# Antibody Fv replacements at the TnpV interface

Target, the TnpV protein from Eubacteriales: MQKLAPHYTDEKTGIAYTLVGDYYLPDFSLAVESEPQEEYVIGRYGRMRANYLKNHRRTLYSGLLMSGKLHEHLHEVEERAMRQVEDIVQHFAKTEGTDERLKAENQMRWVGLMNNYRHCAEEIVLKEVVFE

Starting Fv, numbered sequentially along each chain: VH: QVQLQQSDAELVKPGASVKISCKASGYTFTNYIIHWAKQKPEQGLEWIGYIDPLIGSTKYNEKFKGKATLTADKSSSTAYMQLNSLTSEDSAVYFCKRPPVYHWGQGTTLTVSS VL: DIQMTQSPASLSVSVGETVTITCRASENIENDVAWYQQKQGKSPQLLVYAKGYRADGVPSRFSGSGSGTQYSLKINSLQSEDFGSYYCQHSDKFPHTFGGGTRLEIK

Predicted structure:
């Protein structure tokens, strides 16, 4: 019983194929089974994640790219990073009394503190979510 | 490296006042507020209040109003806590800390003894 | 003021065991809870904030959870360096208040 290769690439067309059950399917067909993602929706964290994977996690990057799941992964990381930054910033603001009363009484100080919290939160989230 | 260096331990008599310092380094002092806390061995930790060193605003735990006064000196990057009318109940370790990802001073032990 | 009731007050456990420390708030604190570790003669060190976010450098064996009025710190596979005192603190509103503490000792 001959073992079928799990993957091959047609040299003439450059199309990669993956064995699914008893049939080779083109990899663009496997990617189509995942809902298409709009690449221009990826924001700063998603682009930083892509660059990180490309330079420091090449096996994972190639796997996601070949399976057509890279955009979905970058979108998930983008959304998770944005949500965690906002969550942490709101927690810091509440904890430190940086509220609407301070904003009304001294808007410049309120902005300065909130910017500090955002900077701290972004540093945390980059380390824990984006560059993992 | 963010560092909060507190003044040395104090031994004082009842009725006196003491001023504990908290010298900040490794960051821009006026960008962050400073909190103060009290710890007694069997009673755990209590939040005293905070000071915003840029604008001088303070907030106090009601339990410490009249007992504690928080000030800051921008030129020396130092926060201060003055404790008045000391009694044995004021004997504790006092900490300063900088949010939002807390950096703590090493603590200052105050002993009020007759 | 919001009261934080921390339990247990002390635990005697062995290295490698899993420990859970709990805090109950007297009203909803909306995940605004922090957990601190304190070694004898040292200042408290932040482990967890906002319920479940670990502070920088804190090992993954520490995890926080909970919601509403009930919160927990879990320590998986205790190490010898984990013995000491633990405190919860809410920061939902002023004044901030602390739990009574949990002393974690080697069995």
């Amino acid at each position: 019983m001959q073992k079928l290769a799990p993957h091959y690439t047609d040299e003439k067309t450059g199309i990669a194929y993956t064995l699914v059950g008893d049939y080779y399917l083109p990899d663009f067909s496997l990617a189509v089974e995942s809902e298409p993602q709009e690449e221009y929706v990826i924001g700063r964290y998603g682009r930083m994640r892509a660059n990180y994977l490309k330079n420091h996690r090449r096996t994972l990057y190639s796997g996601l790219l070949m399976s057509g799941k890279l955009h979905e992964h970058l979108h998930e990381v983008e959304e998770r990073a944005m949500r965690q930054v906002e969550d942490i910033v709101q927690h810091f603001a509440k904890t430190e009394g940086t509220d609407e009363r301070l904003k009304a009484e001294n808007q410049m100080r309120w902005v300065g503190l909130m910017n500090n919290y955002r900077h701290c939160a972004e540093e945390i989230v980059l380390k824990e979510v984006v560059f993992e | 490296q963010v560092q909060l260096q507190q003044s040395d331990a104090e031994l004082v008599k009842p009725g006196a006042s003491v001023k504990i310092s908290c010298k900040a380094s490794g960051y821009t002092f006026t960008n962050y507020i400073i909190h103060w806390a009290k710890q007694k061995p069997e009673q755990g930790l209590e939040w005293i209040g905070y000071i915003d060193p840029l604008i001088g605003s303070t907030k106090y735990n009601e339990k410490f109003k009249g007992k504690a006064t928080l000030t800051a000196d921008k030129s020396s990057s130092t926060a201060y806590m003055q404790l008045n009318s000391l009694t044995s109940e004021d004997s504790a370790v006092y900490f300063c800390k900088r949010p939002p990802v807390y950096h703590w001073g090493q603590g200052t032990t105050l002993t009020v003894s007759s | 003021d919001i009261q934080m009731t921390q339990s247990p007050a002390s635990l005697s456990v062995s290295v490698g065991e899993t420990v859970t420390i709990t805090c109950r708030a007297s009203e909803n604190i909306e995940n605004d809870v922090a957990w601190y570790q304190q070694k004898q003669g040292k200042s408290p060190q932040l482990l967890v904030y906002a319920k479940g976010y670990r502070a920088d450098g804190v090992p993954s064996r520490f995890s926080g959870s909970g919601s509403g009025t009930q919160y927990s710190l879990k320590i998986n596979s205790l190490q010898s360096e984990d013995f000491g005192s633990y405190y919860c603190q809410h920061s939902d509103k002023f004044p901030h208040t602390f739990g009574g503490g949990t002393r974690l000792e080697i069995k």

All structures and binding outcomes described here were predicted by computation, and none came from an assay.

## The VL loops around target His91, Lys94 and Thr95

Round 1 combined VL D32E and S91G. VL Asp32 had hydrogen-bonded to target His91, formed a salt bridge with target Lys94 and packed against both, while VL Ser91 had hydrogen-bonded to target Thr95. Predicted binding was essentially unchanged, so the starting design remained the incumbent. VL Glu32 kept the hydrogen bond and packing but not the salt bridge, and VL Gly91 only grazed the target. Neither lost bond appeared indispensable.

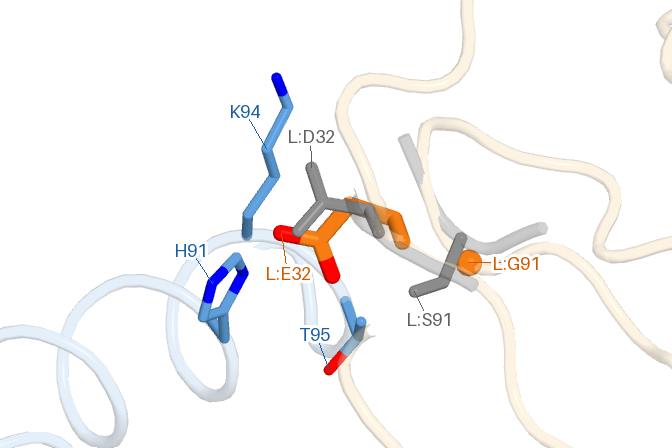
VL D32E and S91G beside target His91, Lys94 and Thr95, with old side chains in gray, new ones in orange and target residues in blue. The close-ups each come from a single predicted structure, whose polar contacts are dashed; the text counts only contacts that most of the models share.

Round 2 tried VL H96G, at a histidine that lay against target Thr95 and hydrogen-bonded to its backbone. The result was a large predicted loss. The complex could no longer be modelled with confidence, which suggested that the ring's bulk and hydrogen bond helped anchor the Fv, although glycine may also have loosened the loop.

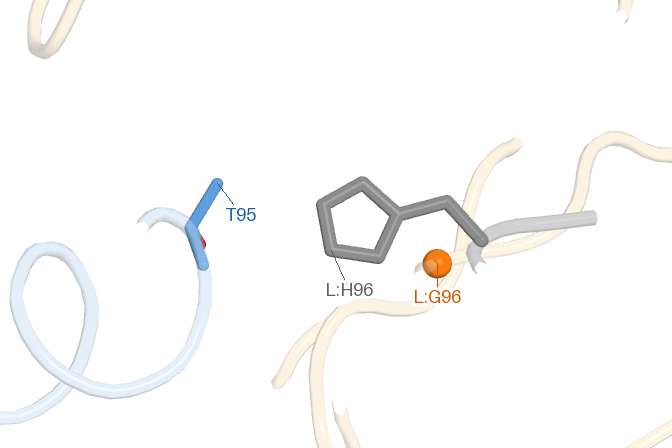
VL H96G beside target Thr95.

Round 3 made VL E30D, shortening a side chain that formed a salt bridge with target Lys94. The modelled interface neither improved nor deteriorated. VL Asp30 kept the bridge, probably because the flexible lysine could reach either acid.

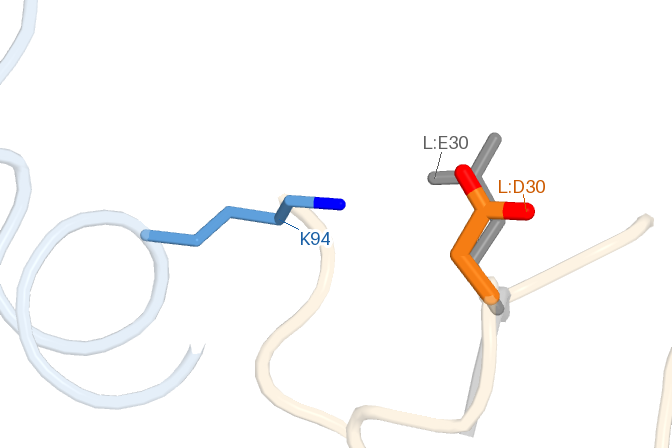
VL E30D beside target Lys94.

Round 4 paired VL D32E with VL D92L. Both aspartates had formed salt bridges with target Lys94, and VL Asp32 had also bonded to target His91. The variant was about as good a predicted binder as the incumbent. VL Glu32 preserved the hydrogen bond, VL Leu92 merely brushed the lysine, and both bridges disappeared. The acids surrounding that lysine therefore seemed partly redundant.

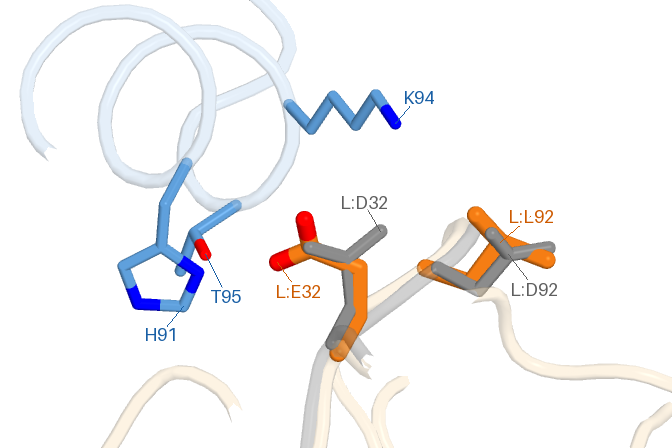
VL D32E and D92L near target His91, Lys94 and Thr95.

## The flanking contacts of VL and VH

Round 5 introduced VL Y53F and F94L. VL Tyr53 had rested on target Gln84, Asp87 and Ile88, hydrogen-bonding to the aspartate, and VL Phe94 had covered target Glu96 and Gly97. The modelled interface deteriorated sharply, leaving no reliable binding geometry. The missing hydroxyl, the missing aromatic ring or both could have been responsible.

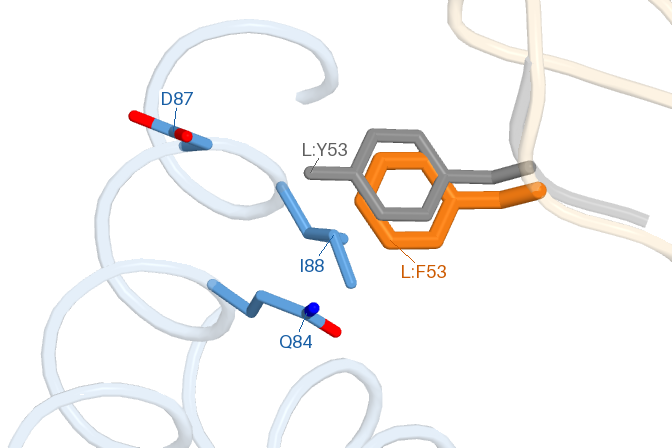
VL Y53F beside target Gln84, Asp87 and Ile88.

In round 6, VH V101I enlarged a residue that touched target Phe92. No appreciable change in affinity was predicted. VH Ile101 leaned on target Ile124 instead, apparently exchanging one hydrophobic contact for a comparable one.

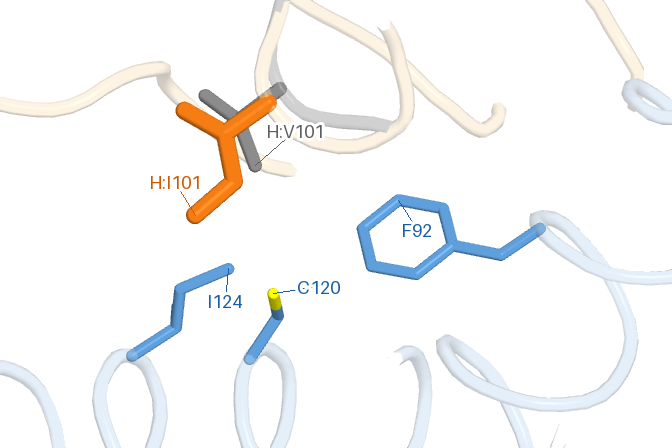
VH V101I among target Phe92, Cys120 and Ile124.

Round 7 brought in VH N31V and Y32I. VH Asn31 had made a backbone hydrogen bond to target Asn116, against which VH Tyr32 had packed. The pair was neutral for predicted binding. VH Val31 made only glancing contacts and VH Ile32 reached target Tyr117, while VH Ile33, VL Tyr49 and VL Tyr53 each gave up some packing. The new hydrophobic contact may have offset those losses.

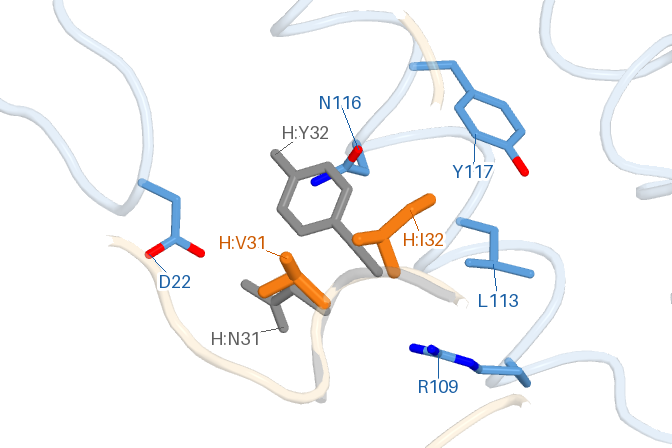
VH N31V and Y32I near target Arg109, Leu113, Asn116 and Tyr117, with the old binder overlaid on the new pose.

Round 8 joined VH T30D to VL Y53Q. VH Thr30 had made a backbone hydrogen bond to target Arg109, and VL Tyr53 had spanned target Gln84, Asp87 and Ile88. These replacements were expected to reduce affinity. VH Asp30 retained the backbone bond. VL Gln53 still touched target Ile88 and bonded to target Glu128, but left the other two partners. Losing the broad tyrosine ring was a plausible cause, though neither replacement was tested alone.

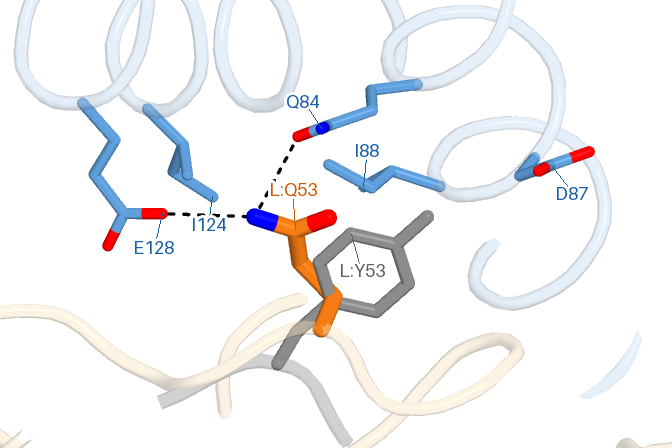
VL Y53Q near target Gln84, Asp87, Ile88, Ile124 and Glu128.

## The surface around target Thr95, Glu96 and Arg109

Round 9 applied VH Y50Q and L54F, still on the starting design. VH Tyr50 had scarcely reached target Glu96, and VH Leu54 had lain against target Arg109. The modelled interface improved, and this variant became the incumbent. VH Gln50 hydrogen-bonded to the backbone of target Glu96, and VH Phe54 packed against the arginine. Elsewhere, VH Tyr32 gained a hydrogen bond to target Asn116, and VL Phe94 lost contact with target Glu96. Both the new bonds and an aromatic face beside a cationic group may have helped, but their shares could not be separated.

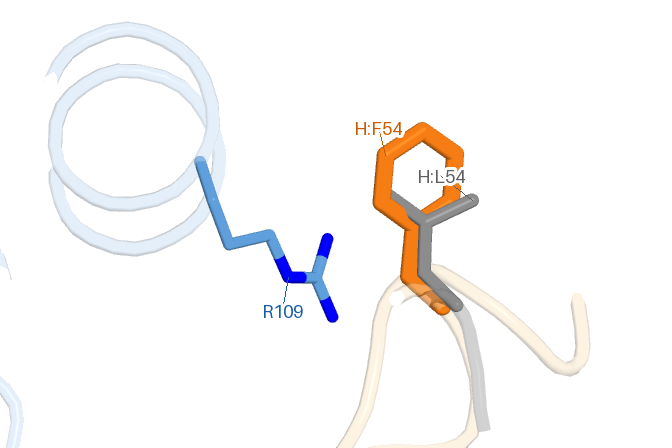
VH L54F beside target Arg109, with the old binder overlaid on the new pose.

Round 10 tested VH V101M with VL S91E. In the incumbent, VH Val101 only skimmed target Cys120, while VL Ser91 hydrogen-bonded to target Thr95. The variant was a poorer predicted binder and was dropped. VH Met101 reached target Ile124, and VL Glu91 touched the threonine without bonding to it. VH Tyr32 lost its new hydrogen bond, and VL Tyr53 its packing on target Asp87. Since glycine had been tolerated at VL position 91, glutamate's bulk or charge seemed a likelier problem than the missing serine bond, although the methionine could also have contributed.

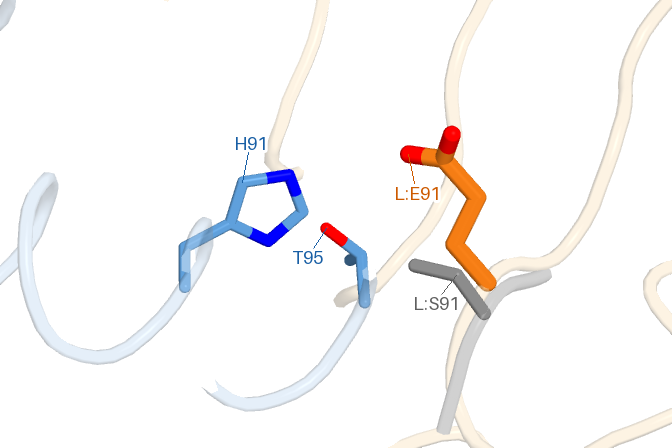
VL S91E beside target His91 and Thr95.

Round 11 made the single replacement VH P99F, where proline had contacted target Glu96. It gave a predicted gain and was carried forward. VH Phe99 packed across target Phe92, Thr95 and Glu96. VH Tyr32 and Val101 settled against target Cys120, and VH Gln50 against target Glu96, although VH Tyr32 lost its hydrogen bond to target Asn116. The larger ring probably filled space that proline had left open.

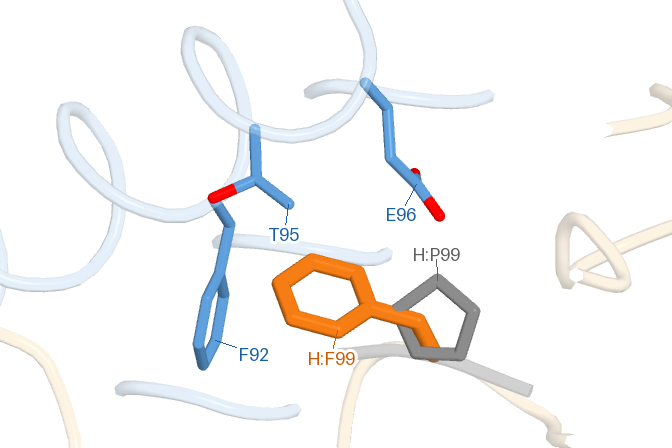
VH P99F beside target Phe92, Thr95 and Glu96.

## The target helix from Asp87 to Lys94

Round 12 combined VL Y49R and D92V. The framework residue VL Tyr49 had packed against target Ile88 and Phe92, and VL Asp92 had formed a salt bridge with target Lys94. Predicted binding stayed level, and the incumbent was kept. VL Arg49 shifted to target Ile124, and VL Val92 rested against the lysine. VL Tyr53 moved its hydrogen bond from target Asp87 to Gln84, and VH Lys59 reached target Gly97. The rearranged contacts seemed roughly to balance.

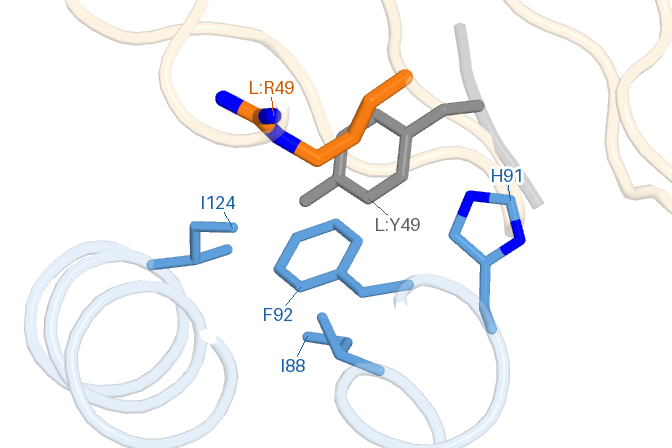
VL Y49R among target Ile88, His91, Phe92 and Ile124.

Round 13 coupled VH Y102Q with VL D32E. VH Tyr102, bonded to target Glu96 at the start, by now only brushed target His91, while VL Asp32 still engaged target His91 and Lys94. The pair was expected to enhance affinity and entered the incumbent. VH Gln102 had no stable target contact, VL Glu32 again gave up the salt bridge, and VL Tyr49 traded target Phe92 for His91. These contacts did not explain the gain. Earlier pairs containing VL D32E had been neutral, but no variant isolated either replacement.

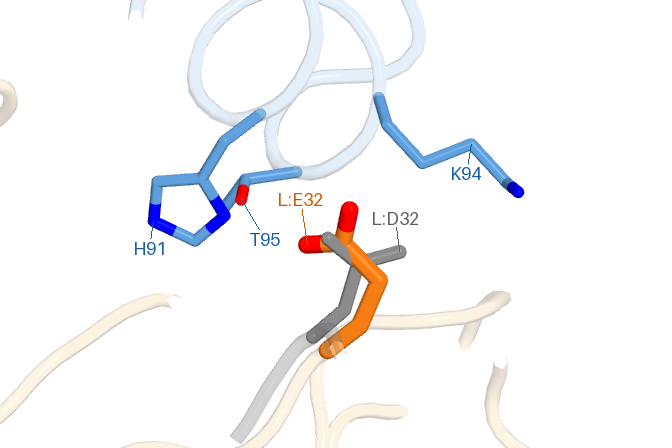
VL D32E beside target His91, Lys94 and Thr95.

Round 14 tried VL A50H, at an alanine touching target His91. There was no clear predicted gain or loss, so the incumbent stood. VL His50 kept that contact and hydrogen-bonded to target Asp87, which also gained a salt bridge from VL Lys51. However, VL Glu32 stopped packing against target His91, as did VL Tyr49 against target Ile88, perhaps cancelling the benefit.

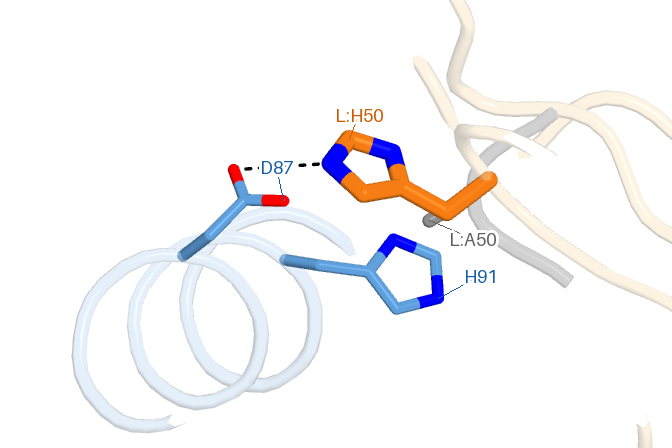
VL A50H beside target Asp87 and His91.

## The whole interface

The best design came from round 13 and carried VH Y50Q, L54F, P99F and Y102Q with VL D32E. It was a far better predicted binder than the start, with a confidently modelled interface.

Final Fv: VH: QVQLQQSDAELVKPGASVKISCKASGYTFTNYIIHWAKQKPEQGLEWIGQIDPFIGSTKYNEKFKGKATLTADKSSSTAYMQLNSLTSEDSAVYFCKRFPVQHWGQGTTLTVSS VL: DIQMTQSPASLSVSVGETVTITCRASENIENEVAWYQQKQGKSPQLLVYAKGYRADGVPSRFSGSGSGTQYSLKINSLQSEDFGSYYCQHSDKFPHTFGGGTRLEIK

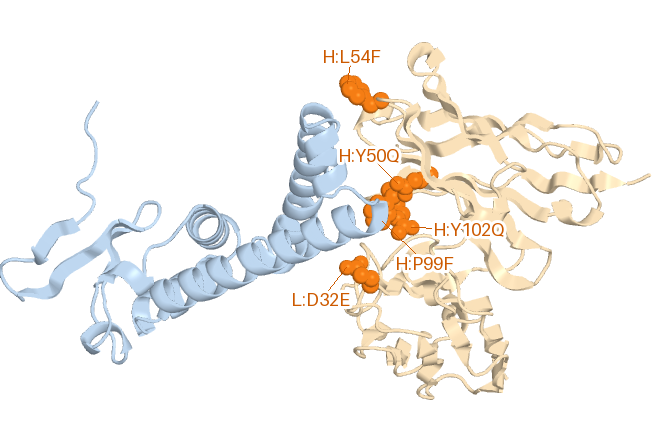
The final complex, with the target in pale blue, the binder in pale orange and side chains that differ from the start as orange spheres.

The predictions favored a binder fitted closely around target Phe92, Thr95 and Glu96. The clearest evidence supported an aromatic ring at VH position 99 and keeping histidine at VL position 96. Paired replacements supported a hydrogen-bonding glutamine at VH position 50, phenylalanine at VH position 54 against target Arg109, and keeping VL Tyr53 over target Asp87 and Ile88. VH Gln102 with VL Glu32 was also favored, for unclear reasons.

Individual salt bridges to target Lys94 appeared dispensable, and enlarging VH Val101 brought no predicted benefit. The models argued against glycine at VL position 96 and, less certainly because these came in pairs, against replacing VL Tyr53, shrinking VL Phe94 or placing glutamate at VL position 91.